# Minibinder mutations against 6-carboxy-5,6,7,8-tetrahydropterin synthase

The target was bacterial 6-carboxy-5,6,7,8-tetrahydropterin synthase.

Target sequence: MYEVIITQPFVAAHRLKLYDGEWEPLHGHNWKVEVRLAGKDLDRIEVLIDFLEVKKELQAFLKEIDYTYLNENLKLEGRNPSAEVVAHWLFQNMKGKIQHPVARVTKVTVWETDDCAASYAEA

Starting binder: GEDEEDEEEFRRLMRRIILALIVLQEQRDFEELYRLLDEYEEEARRLSGDYKDYALKFIEEVREVIRRRQEQ

Structure prediction before any mutation:
Amino acid sequence: MYEVIITQPFVAAHRLKLYDGEWEPLHGHNWKVEVRLAGKDLDRIEVLIDFLEVKKELQAFLKEIDYTYLNENLKLEGRNPSAEVVAHWLFQNMKGKIQHPVARVTKVTVWETDDCAASYAEA
Amino acid sequence: GEDEEDEEEFRRLMRRIILALIVLQEQRDFEELYRLLDEYEEEARRLSGDYKDYALKFIEEVREVIRRRQEQ
């Protein structure tokens, strides 16, 4: 299995509704998104999938959330805007957009900080 | 229409407010951040209707974050 990894940043503010029903304080992050694609075969120039094609599609979806207040961004459908929710949203969009004979989107990881991330993958 | 122009101005303003919020989290130059928010409030007051009310409310929430950080 070959795997390719693309990362792109985005900037957004959010807050989570906590277990007691109270909102945490508003805060922003320099988020980082990691998309993993995998496949068994390389093409005639020994490439799994063109990095530029994947990056272009990811950037298009990130424009919909970049510099937004995630709690009020309609693309997230009113969900509590955790890193897990953002990862799931990006996974579904990237999976639907990337049509490739070999490579498949396998995982999206969303970093809130340099050391905290959440992922969505389909097993 | 007029609502579409206000929406674009609103989005640009929200971008700048969110950038100020992030700068606050990474540094403690609170006096400069309050000045920026005062400027953004002036811009928000030129919006109409719900966009104005929303932007003003969001700016006040950012000011509250600054106040809490100053107490730390």

All structures and binding effects here were predicted by computer, not measured.

## 1. Binder position 61

Computed for leucine in place of Glu61: tighter binding to the target. The glutamate, on helix 3, had formed a salt bridge with target Arg15, whereas leucine nestled against that arginine and target Tyr69. Nonpolar contact there apparently outweighed the ion pair, even though binder Leu21 and Gln25 stopped leaning on target His27. This design became the template.

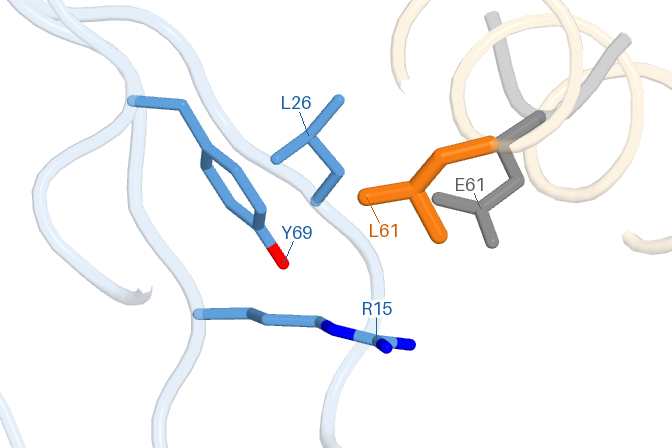
Leucine (orange) in place of Glu61 (gray), with target Arg15, Leu26 and Tyr69 (blue). Throughout, dashed lines are the polar contacts of just the one model drawn; the text counts only contacts that most of the models share.

## 2. Binder position 18

With tyrosine in place of Ile18, the complex was predicted to form far less readily. The isoleucine, on helix 1, had rested against target Tyr67 and Thr68, but the variant could not be reliably placed on the target. A large ring probably did not fit the space. The template kept Ile18.

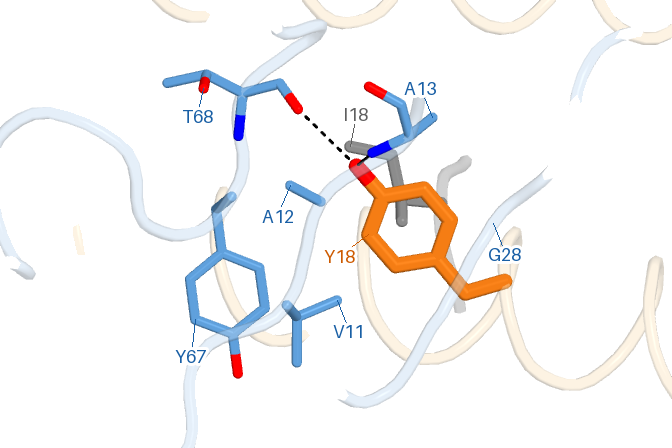
Tyrosine in place of Ile18, with target Val11, Ala13, Tyr67 and Thr68.

## 3. Binder position 57

Given tyrosine in place of Lys57, the model expected essentially unaltered binding. Lysine's salt bridge from helix 3 to target Glu72 gave way to a hydrogen bond and close contact with the same residue. That looked like an even trade, and the template stayed.

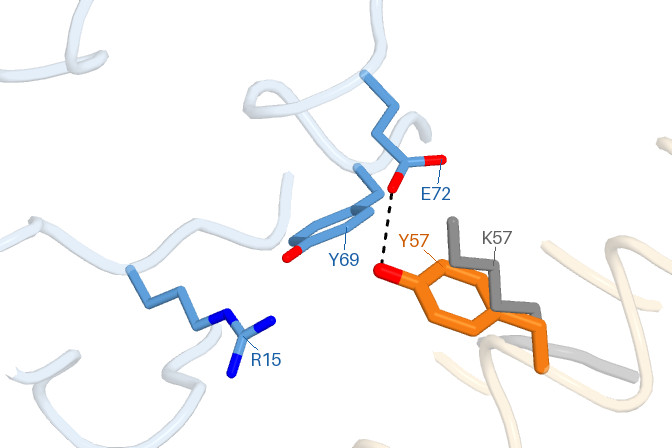
Tyrosine in place of Lys57, with target Arg15, Tyr69 and Glu72.

## 4. Binder positions 21 and 61

When it came to alanine in place of Leu21 and valine in place of Leu61, predicted binding got much worse. The first leucine had touched target Leu26, and the second target Arg15 and Tyr69. No trustworthy bound arrangement emerged. Shorter side chains may have left gaps, though neither mutation could be blamed individually. Both were dropped.

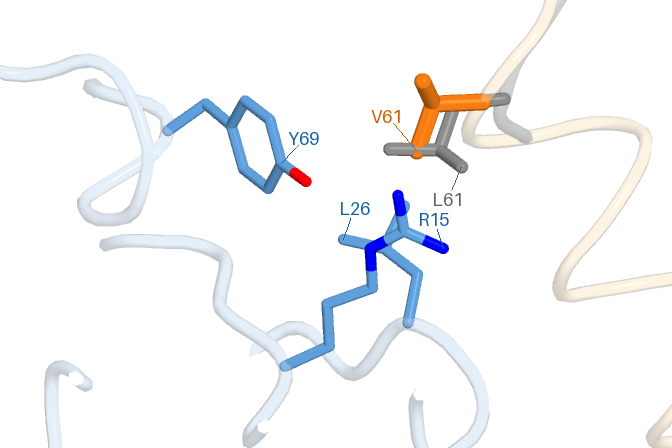
Valine in place of Leu61, laid onto the earlier pose, with target Arg15, Leu26 and Tyr69.

## 5. Binder positions 18 and 54

Computed for histidine in place of Ile18 and phenylalanine in place of Tyr54: much weaker binding. The original residues had met target Tyr67 and Thr68, and target Glu72, respectively; the variant's placement was uncertain. Another ring at position 18 echoed step 2, but losing the tyrosine hydroxyl near Glu72 could also have mattered. The template stood.

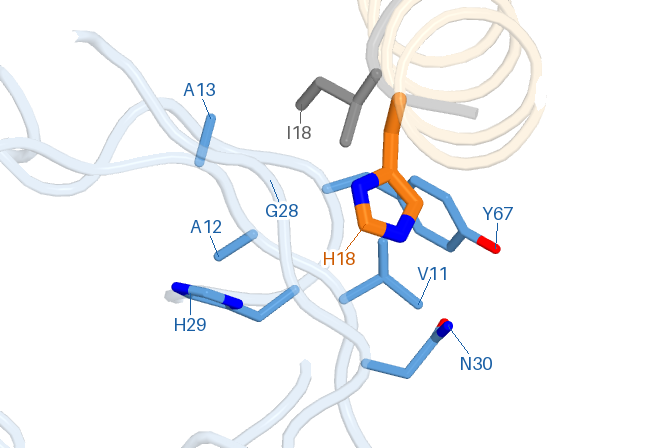
Histidine in place of Ile18, laid onto the earlier pose, with target Val11, Ala13, His29 and Tyr67.

## 6. Binder position 54

With arginine in place of Tyr54, the complex was expected to form more readily. Tyrosine had merely lain against target Glu72, while arginine made a salt bridge to it from helix 3. Matching that negative charge was the likely benefit.

Helix 1 contacts shifted too. Binder Arg11 gained a hydrogen bond to the backbone of target Lys63, and binder Leu21 and Gln25 settled against target Gly28. Binder Arg15 lost a hydrogen bond to target Tyr67, and binder Ile22 lost touch with target His29. Arg54 joined the template.

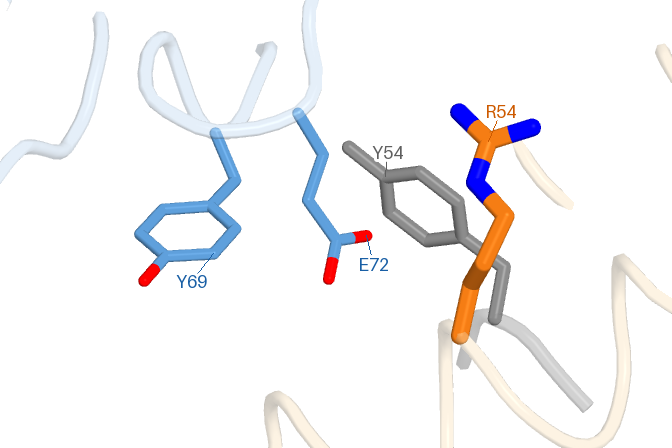
Arginine in place of Tyr54, with target Tyr69 and Glu72.

## 7. Binder position 15

Given serine in place of the binder's Arg15, the model expected about the same binding. Both residues lay against target Tyr67 from helix 1, suggesting that arginine's length and charge added little. The template was unchanged.

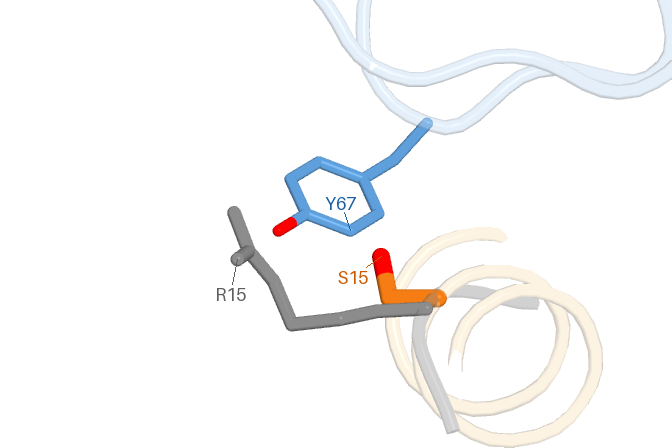
Serine in place of binder Arg15, with target Tyr67.

## 8. Binder positions 11 and 54

As for lysine in place of Arg11 and isoleucine in place of Arg54, predicted binding got far worse. Arg11's hydrogen bond to the backbone of target Lys63 vanished, and lysine found no lasting partner. Isoleucine only grazed target Glu72, with no charge to sustain the salt bridge. Either loss could have driven the decline, and the template kept both arginines.

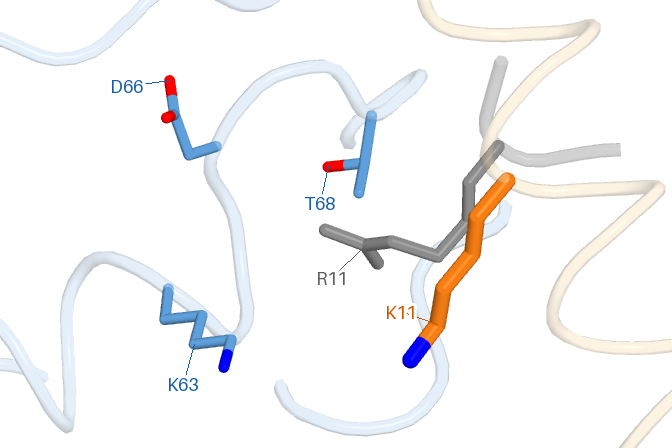
Lysine in place of Arg11, with target Lys63, Asp66 and Thr68.

## 9. Binder positions 22 and 27

Computed for leucine in place of Ile22 and glycine in place of Gln27: tighter binding. On helix 1, isoleucine had touched target Gly28, and leucine reached target His29 as well. Position 27, in a binder loop, made no persistent target contact either way. Meanwhile, binder Leu21 lost touch with target Gly28, and binder Lys57 came near the similarly charged target Arg15.

Leucine's different branching may have fitted better, or glycine may have eased the loop, but this step could not separate them. Both entered the template.

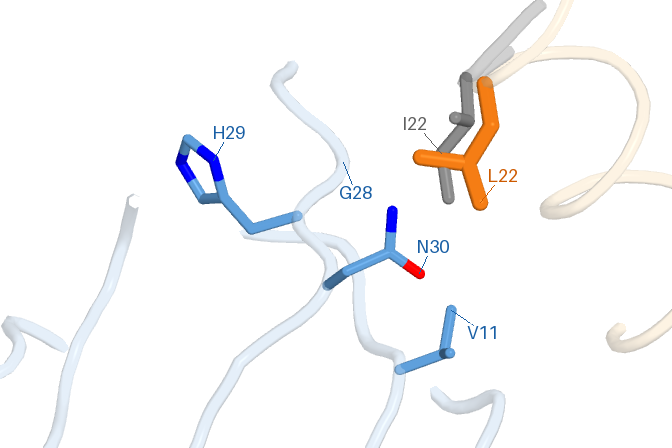
Leucine in place of Ile22, with target Val11, Gly28, His29 and Asn30.

## 10. Binder position 15

With lysine in place of the binder's Arg15, the complex was predicted to form about as readily. Lysine kept the contact with target Tyr67, as serine had, so this position seemed fairly tolerant. Arginine stayed in the template.

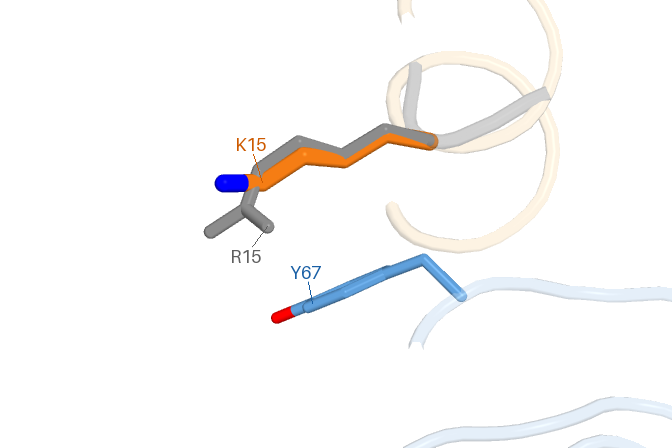
Lysine in place of binder Arg15, with target Tyr67.

## 11. Binder positions 15 and 18

Given aspartate in place of the binder's Arg15 and leucine in place of Ile18, the model expected greatly diminished binding. Both original residues had touched target Tyr67, with Ile18 also meeting target Thr68, and the variant had no dependable docked position. Position 18 may have needed isoleucine's exact shape, although the new negative charge was also a suspect. Neither mutation was kept.

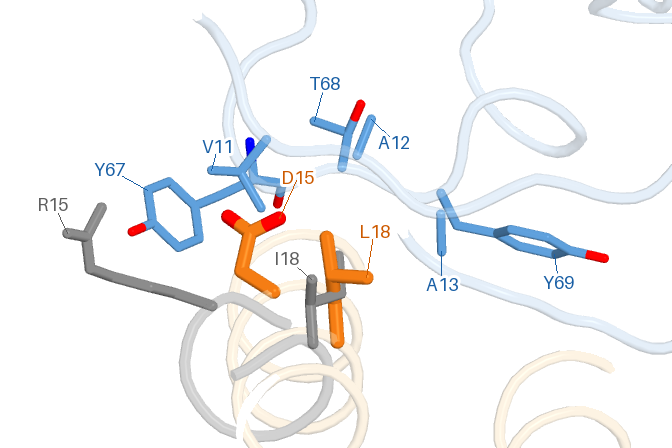
Aspartate in place of binder Arg15 and leucine in place of Ile18, with target Val11, Ala13, Tyr67 and Thr68.

## 12. Binder positions 21 and 54

When it came to phenylalanine in place of Leu21 and glutamine in place of Arg54, predicted binding got worse. Phenylalanine extended leucine's contact with target Leu26 to target His27 and Gly28, but neutral glutamine only brushed target Glu72. The lost salt bridge plausibly outweighed the broader contact, though the ring was never tested alone. The template stayed.

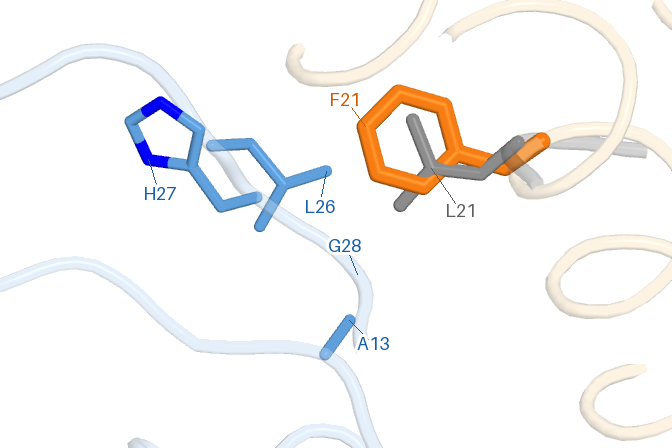
Phenylalanine in place of Leu21, with target Ala13, Leu26, His27 and Gly28.

## 13. Binder position 51

Computed for arginine in place of Tyr51: essentially unaltered binding. Neither side chain at this helix 3 position engaged the target consistently, so the added charge presumably had nothing to act on. The template retained tyrosine.

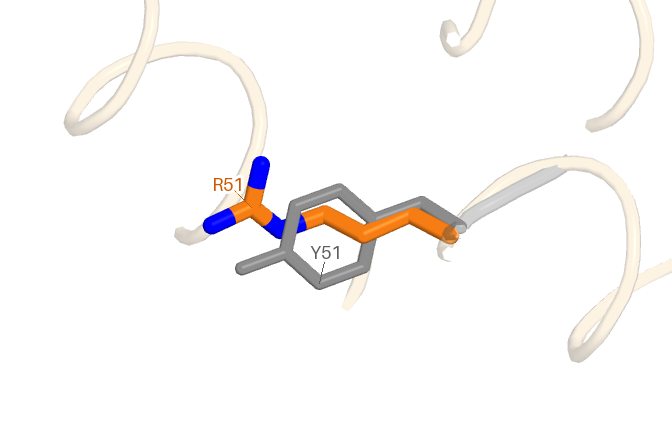
Arginine in place of Tyr51, with no target residue close enough to draw.

## 14. Binder positions 57 and 67

With histidine in place of Lys57 and aspartate in place of Arg67, the complex was expected to form about as readily. Lysine had paired with target Glu72 while sitting near the positive target Arg15; histidine only skimmed those residues and target Tyr69. Lost attraction and relieved repulsion may have cancelled. Binder position 67, also on helix 3, had no steady partner before or after. Neither mutation was adopted.

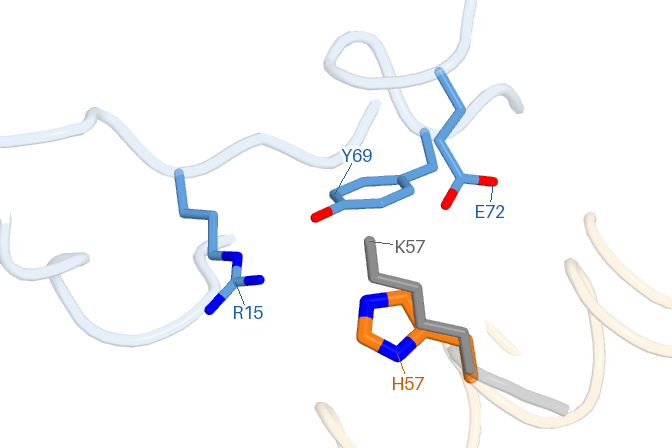
Histidine in place of Lys57, with target Arg15, Tyr69 and Glu72.

## 15. Binder positions 11 and 25

Given lysine in place of Arg11 and tyrosine in place of Gln25, the model expected diminished binding. In this template, Arg11 had hydrogen bonded to the backbone of target Lys63 and Asp66, and Gln25, also on helix 1, to that of target Gly28. Lysine held no stable contact, and tyrosine only glanced off target Leu26, His27 and Gly28. Binder Leu21 regained contact with target Gly28, but the lost backbone bonds likely mattered more. The template was kept.

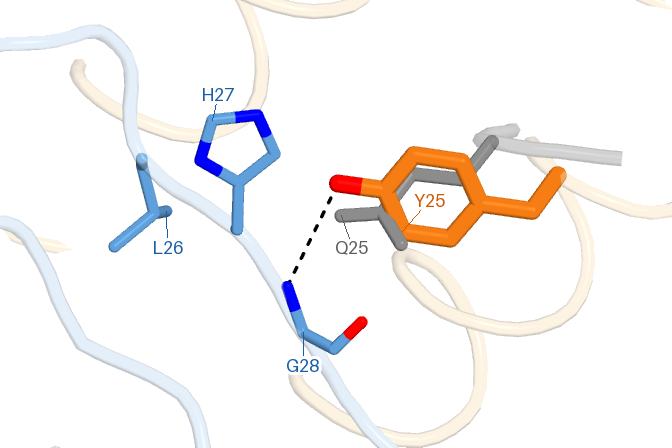
Tyrosine in place of Gln25, with target Leu26, His27 and Gly28.

## 16. Binder positions 15 and 21

As for valine in place of the binder's Arg15 and glutamate in place of Leu21, predicted binding got much worse. The original residues had rested against target Tyr67 and Leu26, respectively, and the variant could not be positioned with confidence. A charge beside nonpolar Leu26 was a plausible cause, though valine, which favors helices less than arginine, may have contributed. Both were discarded.

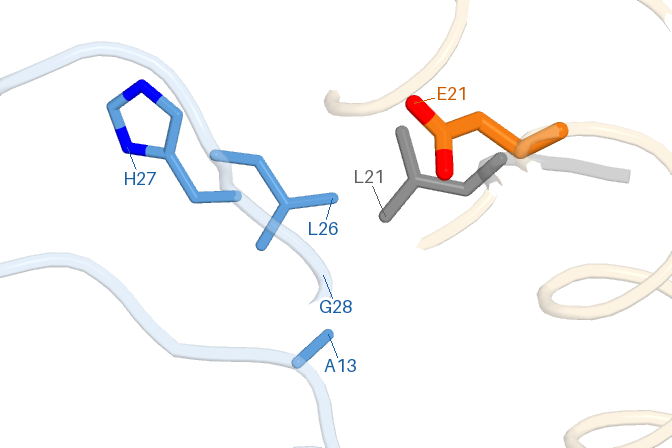
Glutamate in place of Leu21, laid onto the earlier pose, with target Ala13, Leu26, His27 and Gly28.

## The final design and what the predictions favored

The best design was the template from step 9, carrying Leu22, Gly27, Arg54 and Leu61. It was predicted to bind far better than the start, with a confidently modelled interface.

Final binder: GEDEEDEEEFRRLMRRIILALLVLQEGRDFEELYRLLDEYEEEARRLSGDYKDRALKFIELVREVIRRRQEQ

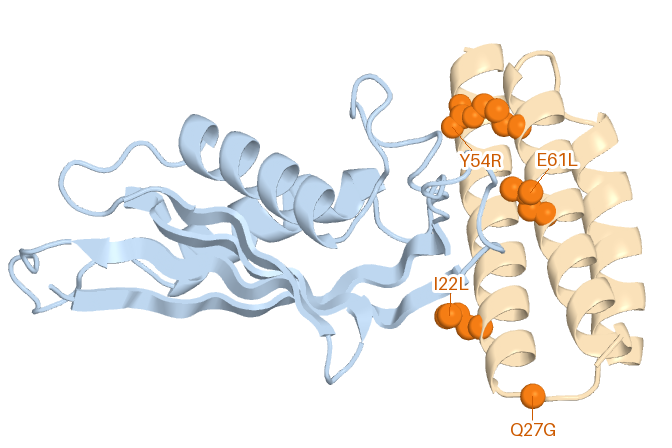
The final complex, with the target pale blue, the binder pale orange and side chains that differ from the start as orange spheres.

The predictions favored well-fitted nonpolar side chains on helices 1 and 3. Binder Ile18 and Leu19 met target Tyr67, and binder Leu22 covered target Gly28 and His29. Binder Leu21, Phe58, Leu61 and Val65 gathered around target Leu26, with Phe58 and Leu61 also reaching target Tyr69. Of these, Leu19, Phe58 and Val65 were never varied.

The favored polar residues were binder Arg54, paired with target Glu72, and binder Arg11 and Gln25, bonded to the target backbone, although the evidence for the latter two came from paired mutations. Binder positions 51, 57 and 67 tolerated the replacements tried, and position 15 accepted serine or lysine.

The clearest thing to avoid was tyrosine at binder position 18, and every design lacking Ile18 was predicted to bind far worse. Less certainly, since these came in pairs, the predictions argued against shortening Leu21 or Leu61, putting an acid at binder position 15 or 21, and giving up the charge of Arg54.